# An antibody Fv against a Moraxellaceae DUF2190 family protein

## The starting design and how it sits

The starting design is an antibody Fv directed at a DUF2190 family protein from Moraxellaceae. Residues are numbered sequentially along each chain shown, not by an antibody scheme.

Starting heavy and light chains: VH: QVQLKESGPGLVAPSQSLSITCTVSGLSLDKSQENWVRQPPGKGLEWLGMIYVNGTTLYNSTLKSRLSISKDNSKSQIFLKMNSLQTIDDARYYCVRTIVSTGQEAYWGQGTLVTVSA VL: QAVVTQESALTTSPGETVTLTCRSSTGAVTTGHWPNWVQEKPDHLFTGLIGATSNRNPGVPARFSGSLIGDKAALTITGAQTEDEAIYFCALRYSGQWVFGGGTKLTVL

Target, possibly one domain of the protein: MANTTKSAIVAVTMLAMSELIGNRFVSAKGKQATADDPIFGIVPVDAKQGESVAVEILGVGIVESGGAIERGDKVGSDAQGCAVKSETGQFIALSSASGANEPVKVLLR

Backbone model:
């Protein structure tokens, strides 16, 4: 699962409405996604409030895990914008994580 | 019961390379993230980099060009290599294991002192 | 690059409650920054205390607790003991790295 496995096809610019931690989900409100948020995309780099940041919205992105994930799991956001297994998750994991704080490939559609 | 022990060269000449080995007992490397941290004499802590369970590495951006981290799961060893040492690299070097499945429990080695001098 | 700031020194007495803080230059410290606390004692003995904001490492005395207070991560020692005299570091996680604070020297008199 090297760093060459990322393949975002579309990214859009968004104004960060709060601090954003990179490799995490972001909401359409421009804030780090939480468990209840519809996910807009993946922010690949850290951003301060007020900065413009590219957000990956389609393709394959890298997201920090919030817990154990298996390839093929549906994933959504946890409270920190990390990827977690979720029965109602918007996305599909394309790689695995043994616990929190690991990079996971996620298919954005 | 988780124990980490760093083994390094002690004294290194300027412009030479540093190699440090961390040997871990008590738990396999396939469940944890492994970090390298240093503390210059009389100063605070600086994170150098880490290696994930799957072998992917991440480095302190200011040092990235000089660092290489690897591991050998069969020997329970983690390796740090740093190139082009200068006296500002004098420090005690630590390996730090973080258990990712239990909320980031961190276990520190005793550290190994590295001095860069002619 | 983010800067993590701690009090340089604090003094307390045995039996007192003392709180050490950890501030991020990028904004409020959140659970998403995964605040960690580590204790340094002579000679260069480091012990992990708290992970993921509030999770005490096994064997760490119950008088140590971690939390978020206002915009900062906090380490609280309830009923300080003379053996708690040490340097305490916090670390925060960003997408590209872990960043340590400068450490707080706690004196117990």
């Amino acid at each position: 699962m090297a760093n060459t496995t990322k393949s975002a096809i579309v990214a859009v610019t968004m104004l960060a409405m709060s601090e954003l931690i990179g490799n995490r989900f972001v909401s359409a409100k421009g804030k780090q996604a939480t468990a209840d948020d519809p996910i807009f995309g993946i922010v690949p780099v850290d951003a301060k409030q007020g900065e413009s940041v590219a957000v990956e919205i389609l393709g394959v992105g890298i997201v920090e895990s919030g817990g154990a994930i298996e390839r093929g799991d549906k994933v959504g956001s946890d409270a920190q914008g990390c990827a977690v297994k979720s029965e109602t998750g918007q996305f599909i994991a394309l790689s695995s994580a043994s616990g929190a704080n690991e990079p996971v490939k996620v298919l954005l559609r | 019961q988780v124990q980490l022990k760093e083994s390094g060269p002690g004294l290194v000449a300027p412009s030479q390379s540093l190699s440090i080995t961390c040997t871990v007992s008590g738990l396999s490397l396939d469940k944890s993230q492994e970090n390298w941290v240093r503390q210059p004499p009389g100063k605070g802590l600086e994170w150098l980099g880490m290696i994930y369970v799957n072998g992917t590495t991440l480095y302190n951006s200011t040092l990235k060009s000089r660092l290489s981290i690897s591991k050998d799961n069969s020997k329970s060893q983690i390796f740090l290599k740093m190139n082009s040492l200068q006296t500002i690299d004098d420090a005690r070097y630590y390996c730090v294991r973080t258990i990712v499945s239990t909320g980031q429990e961190a276990y520190w080695g005793q550290g190994t002192l590295v001095t860069v001098s002619a | 690059q983010a800067v993590v700031t701690q009090e340089s020194a604090l003094t307390t007495s045995p039996g007192e409650t003392v709180t050490l803080t950890c501030r991020s230059s990028t904004g409020a410290v959140t659970t998403g920054h995964w605040p960690n606390w580590v204790q340094e004692k002579p000679d260069h003995l480091f012990t992990g205390l708290i992970g993921a904001t509030s999770n005490r490492n096994p064997g760490v005395p119950a008088r140590f607790s971690g939390s978020l207070i206002g915009d900062k991560a906090a380490l609280t020692i309830t009923g300080a003991q003379t053996e708690d005299e040490a340097i305490y570091f916090c670390a925060l996680r960003y997408s590209g790295q872990w960043v340590f604070g400068g450490g707080t020297k706690l004196t117990v008199l």

All structures and binding effects here, however plausible, are computed rather than measured.

The heavy chain lies along target G99 to P103, where its Q33 and Q104 make hydrogen bonds. On the light chain, CDR-L1 meets target E19, I21, R24 and Q80, while CDR-L3 reaches G22, D46 and E64. Each variant is compared with the parent sequence, meaning the best design up to that point.

## CDR-L1 and the heavy-chain loops

Light G32S is predicted to be, in a word, worse. Serine keeps the glycine's backbone hydrogen bond to target R24, and it also packs against target Q80 and bonds to its backbone. The added contacts do not explain the loss, though the loop may need glycine's small size or flexibility.

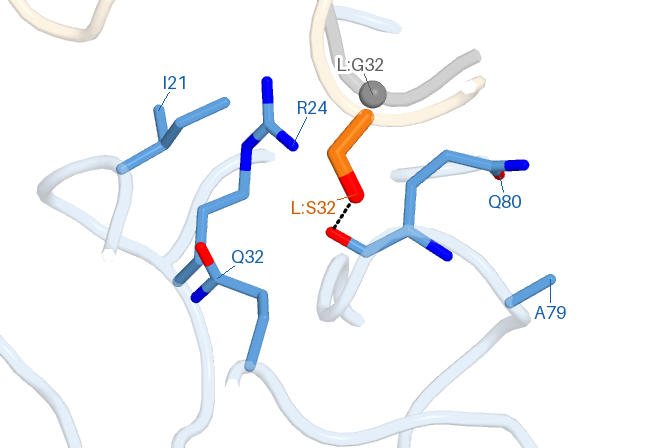
Light G32S beside target R24 and Q80, with the old side chain gray, the new one orange and target residues blue. Dashes in these pictures mark polar contacts in a single prediction; the text counts only contacts that most of the models share.

Heavy N54D with heavy V100I is computed to destabilize the complex. Position 54 in CDR-H2 has no lasting target contact with either residue. In CDR-H3, isoleucine keeps valine's packing on target G99 and extends to E102. The contacts offer no clear cause, and neither edit can be blamed alone.

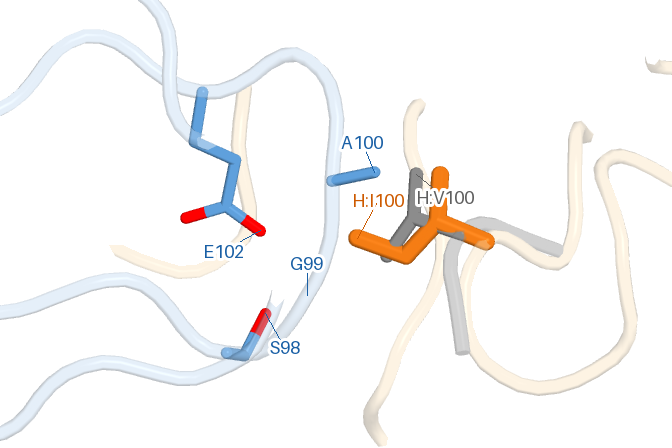
Heavy V100I near target G99 and E102.

Heavy V100L with light T31L greatly impairs predicted binding. In the parent, heavy V100 rests on target G99 and light T31 hydrogen-bonds to target Q80. The variant cannot be placed reliably on the target. Leucine lacks threonine's hydroxyl, which could matter, but the two effects cannot be separated.

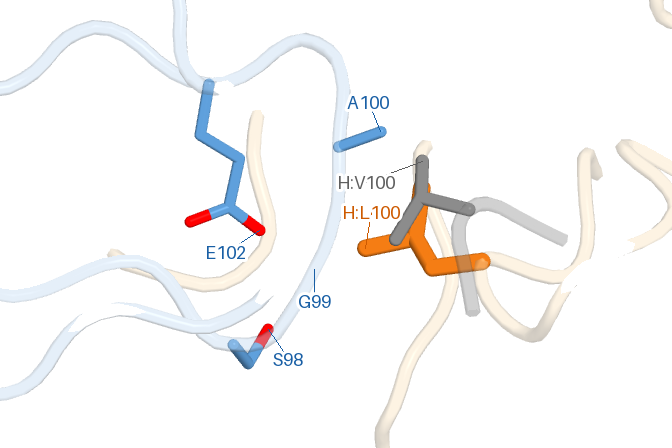
Heavy V100L near target G99 and A100.

For heavy Y52P with heavy V100P, the one-word prediction is better. Heavy P52 keeps tyrosine's contact with target E102 but gives up P103, while heavy P100 covers target A100 as well as G99. Nearby, heavy Q33 gains a hydrogen bond to target E102, heavy N54 bonds to the target S96 backbone, and heavy T56 packs against target P103. The compact, rigid prolines may let these loops settle closer, although the credit belongs to the pair. Both enter the parent sequence.

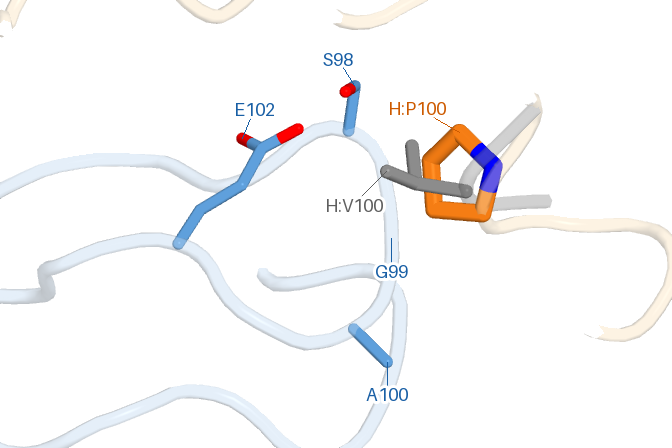
Heavy V100P near target G99, A100 and E102.

## The light chain around target R24, D46 and E64

The modelled outcome of light Y94N is a less stable complex. This CDR-L3 tyrosine grazes target E19, I21, D46 and E64, whereas asparagine only brushes D46. Light A28 gains a backbone hydrogen bond to target E19, yet the broad ring seems to be worth more than its faint contacts suggest.

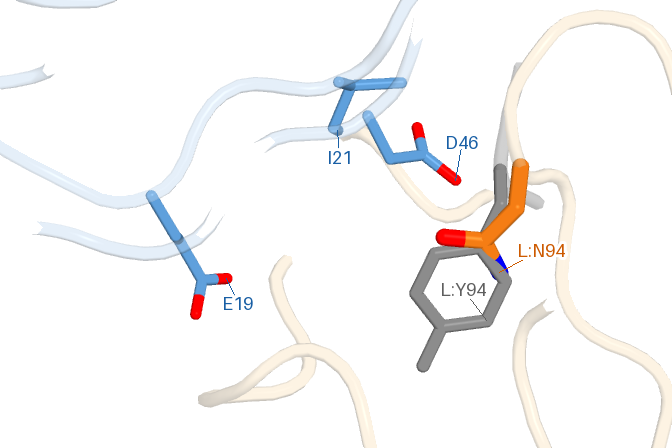
Light Y94N near target E19, I21 and D46.

Light T31F is expected to weaken binding sharply. Phenylalanine cannot make threonine's hydrogen bond to target Q80, and no dependable binding arrangement emerges. Together with the earlier leucine variant, this suggests that the site suits a small polar side chain over a larger hydrophobic one.

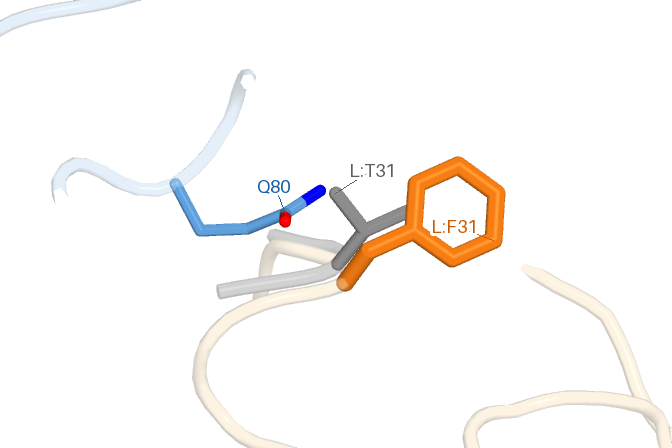
Light T31F near target Q80, overlaid on the parent pose.

The prediction for light G32D is, in short, far worse. The parent's glycine binds target R24 through its backbone, and the variant has no trustworthy pose. An acid might seem a natural partner for arginine, but as with serine, adding a side chain may disturb the loop.

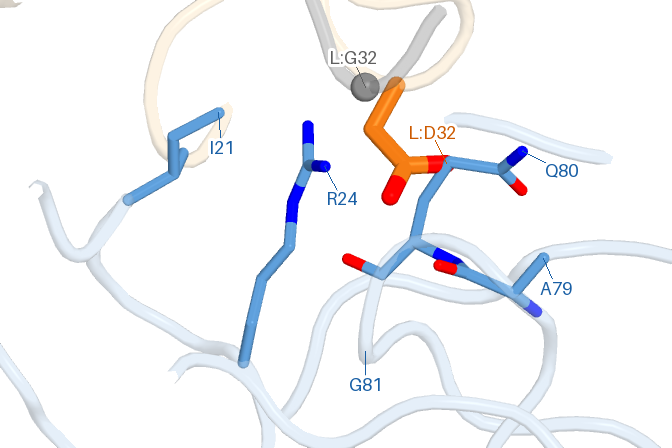
Light G32D near target R24 and Q80, overlaid on the parent pose.

Light R93S strongly destabilizes the modelled complex. The CDR-L3 arginine forms a salt bridge with target E64 and a hydrogen bond to the target N101 backbone. Serine is uncharged and probably too short to replace either, and the variant's placement becomes uncertain.

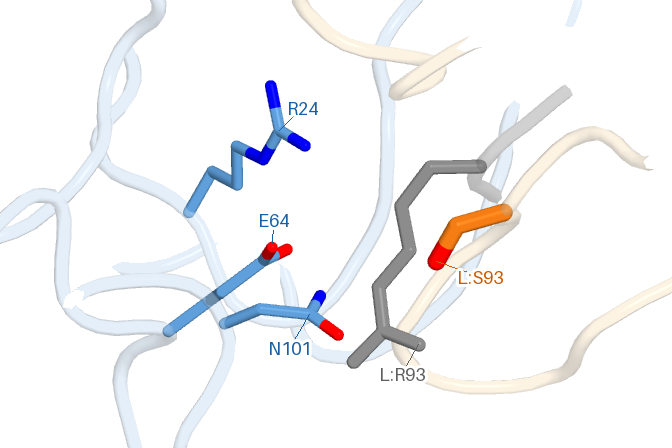
Light R93S near target R24, E64 and N101.

Light R93W impairs predicted binding severely, again leaving no convincing pose. Tryptophan offers bulk but no charge to pair with target E64. Since small and large replacements both fare badly, arginine's charge and long hydrogen-bonding reach are probably what count.

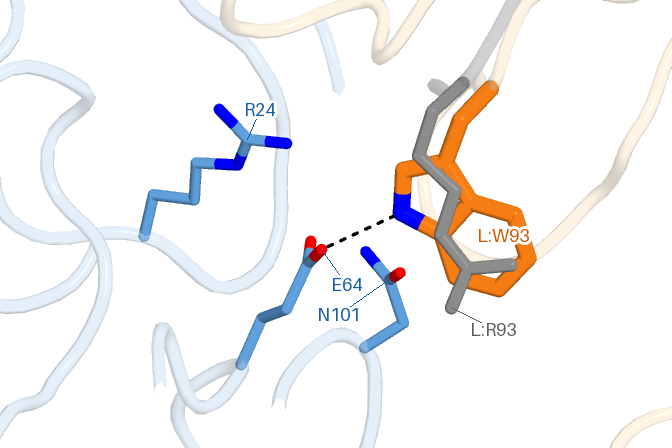
Light R93W near target R24, E64 and N101.

Light S95D with light G96S is computed to be much worse. In the parent, light S95 packs against target G22, hydrogen-bonds to N23 and binds D46 through its backbone, while light G96 skims target N23 and E64. The variant finds no reliable pose. A new acid beside target D46 may be repelled, but neither edit is isolated.

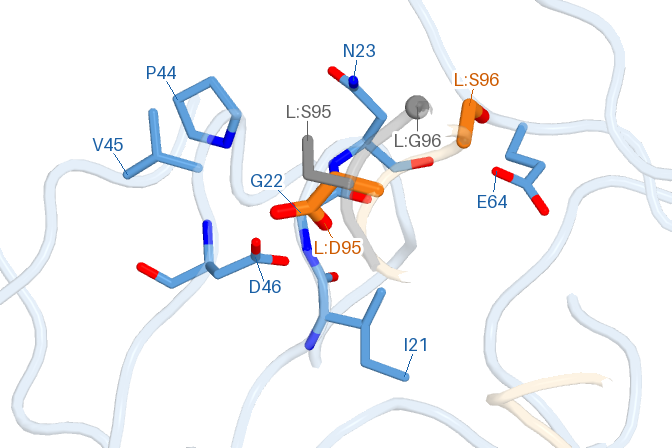
Light S95D and G96S near target N23, D46 and E64, overlaid on the parent pose.

## The patch around target E19 and D46

Light T26H is predicted to stabilize the complex. At this CDR-L1 position, histidine gives up threonine's hydrogen bond to target E19 but still packs against it and reaches K48. Light Y94 now also packs against target D46, and heavy Q33 against target E102. The ring's wider coverage appears to outweigh the lost bond, and the edit joins the parent sequence.

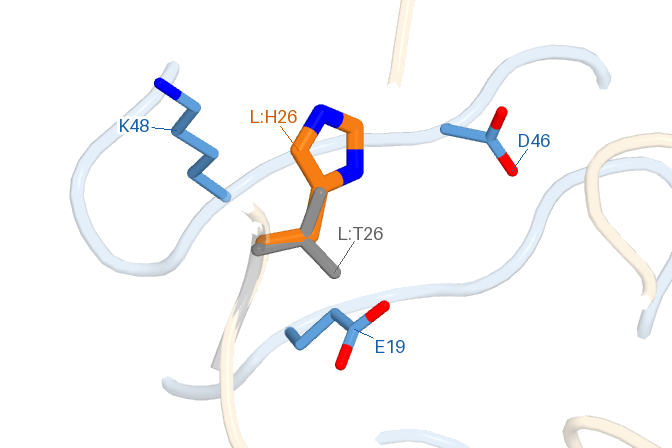
Light T26H near target E19, D46 and K48.

Light G32D, repeated on this updated parent, again greatly impairs expected binding. Where glycine held target R24 by its backbone, the aspartate variant has no credible pose. Light H26 evidently does not make the position more tolerant.

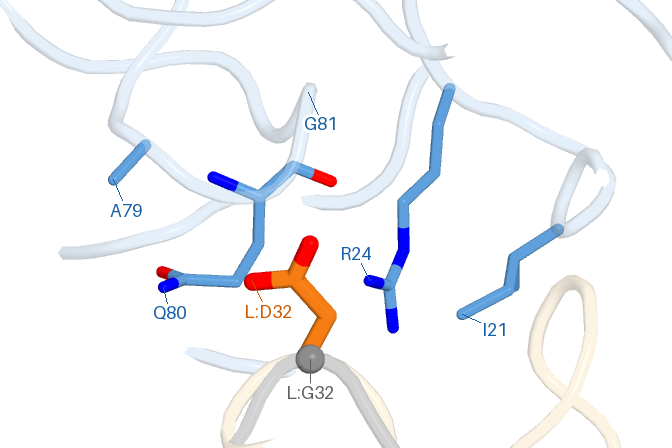
Light G32D near target I21, R24 and Q80, overlaid on the parent pose.

Light H33F comes out far worse in the prediction. Phenylalanine preserves histidine's packing on target I21 but cannot hydrogen-bond to E19. Light H26 picks up contacts with target L20, D46 and A47, while light S95 loses its backbone bond to D46. The polar ring probably helps hold both light-chain loops in position.

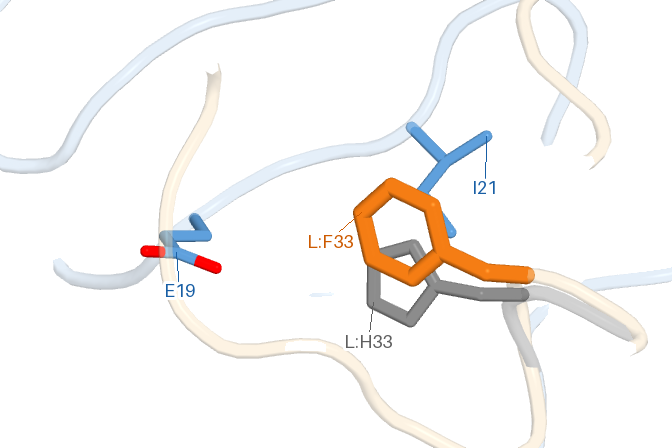
Light H33F near target E19 and I21.

The computed outcome of light Y94D is a much less stable complex. A ring that packed against target D46 becomes a negative charge beside it, which likely causes repulsion. The losses spread: light H26 no longer packs on target K48, nor light R93 on target E64, and light S95 drops its backbone bond to target D46.

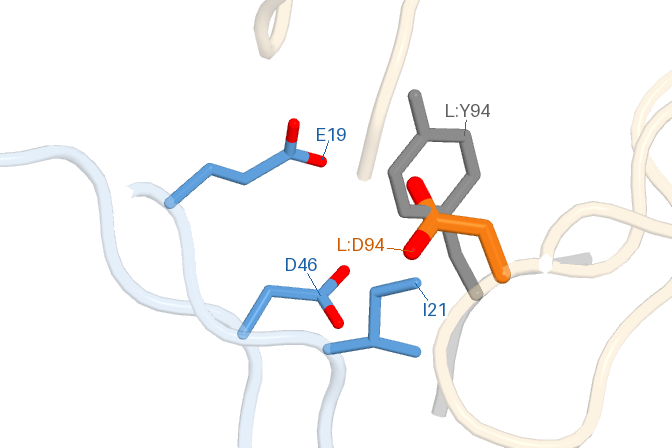
Light Y94D near target E19, I21 and D46.

Light G27P weakens predicted binding. Glycine and proline both make only glancing contact with target E19, so the direct contacts explain little. Light S95 loses its packing on target G22, perhaps because a constrained CDR-L1 backbone shifts the neighboring loop.

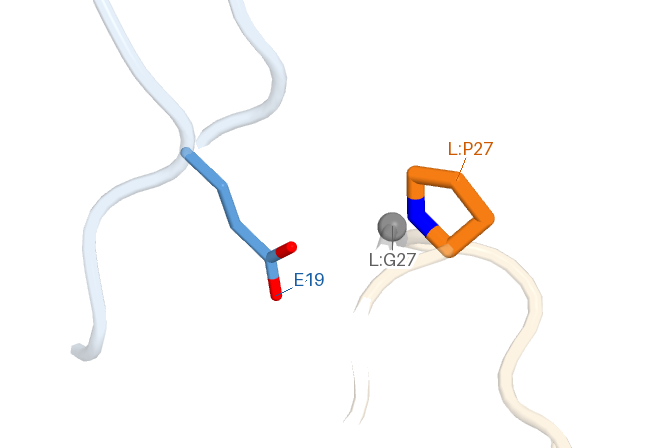
Light G27P near target E19.

Summed up in a word, light Y94K is predicted to be worse. Lysine retains packing on target D46 and adds a salt bridge to E19, though light S95 loses its packing on target G22. With neutral, acidic and basic replacements all behind tyrosine, the ring's shape seems to matter more than a complementary charge.

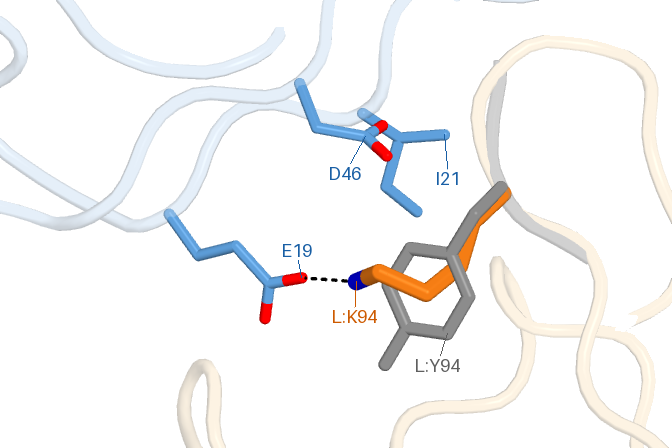
Light Y94K near target E19, I21 and D46.

## Around target N23 and P103

Heavy L58I leaves the modelled stability about unchanged. The CDR-H2 leucine packs against target P103, whereas isoleucine only grazes N23. That particular contact seems to contribute little, and the parent sequence keeps leucine.

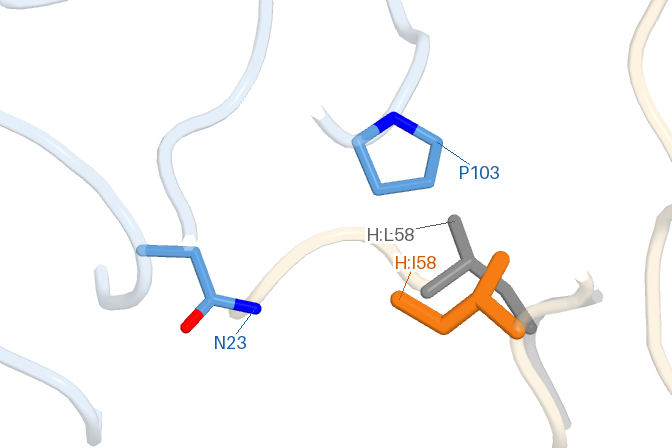
Heavy L58I near target N23 and P103.

Light G96L improves predicted binding. Glycine hardly reaches target G22, N23 and E64, but leucine packs against N23, E64 and P103, and light S95 gains a hydrogen bond to target N23. Light S95 loses some hydrogen bonding to target D46, and light W34 its packing on target N101. Filling the space beside CDR-L3 apparently outweighs these costs, and the edit is kept.

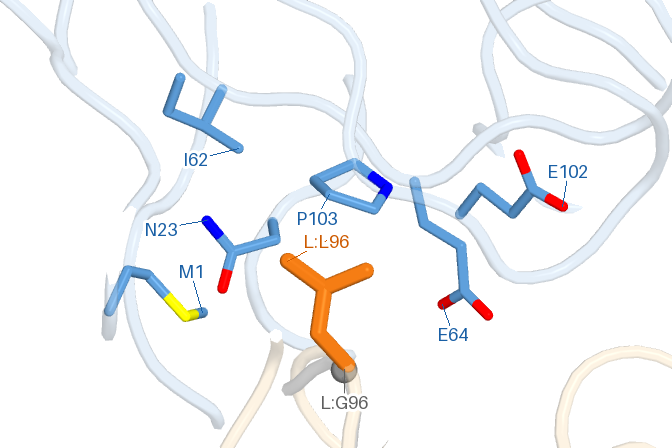
Light G96L near target N23, E64 and P103.

## The resulting complex

The best design overall carries heavy Y52P and V100P with light T26H and G96L. It is predicted to bind far better than the starting design, with a confidently modelled interface.

Final heavy and light chains: VH: QVQLKESGPGLVAPSQSLSITCTVSGLSLDKSQENWVRQPPGKGLEWLGMIPVNGTTLYNSTLKSRLSISKDNSKSQIFLKMNSLQTIDDARYYCVRTIPSTGQEAYWGQGTLVTVSA VL: QAVVTQESALTTSPGETVTLTCRSSHGAVTTGHWPNWVQEKPDHLFTGLIGATSNRNPGVPARFSGSLIGDKAALTITGAQTEDEAIYFCALRYSLQWVFGGGTKLTVL

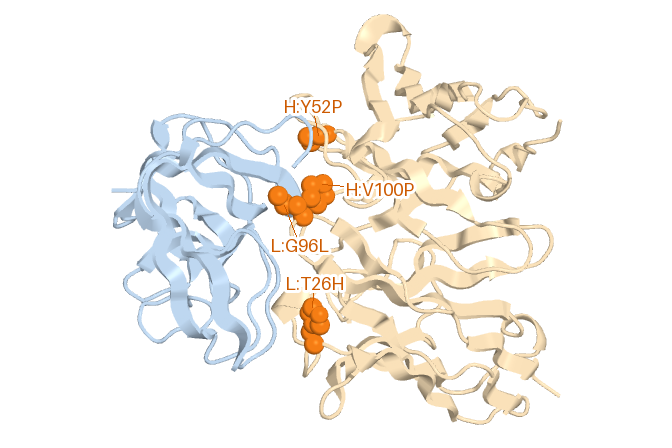
The whole final complex, with the target pale blue, the binder pale orange and side chains that differ from the start as orange spheres.

## What this target wants from a binder

The predictions favor a polar core on the light chain: arginine at 93 for target E64 and N101, histidine at 33 for target E19 and I21, and a small hydrogen-bonding side chain at 31 for target Q80. Light S95 links target G22, N23 and D46, although it is never varied alone.

Around that core, they favor added packing, with histidine at light 26 against target E19 and K48, tyrosine at light 94 against target D46, and leucine at light 96 against target N23, E64 and P103. On the heavy chain, prolines at 52 and 100 are favored as a pair along target G99 to E102, where heavy Q33 and Q104 supply hydrogen bonds. Heavy 58 accepts leucine or isoleucine.

The predictions argue against replacing the glycines at light 27 and 32, placing an acid beside target D46, or trading the core's polar groups for hydrophobic ones. An extra hydrogen bond or salt bridge, as in light G32S and Y94K, does not by itself ensure better predicted binding.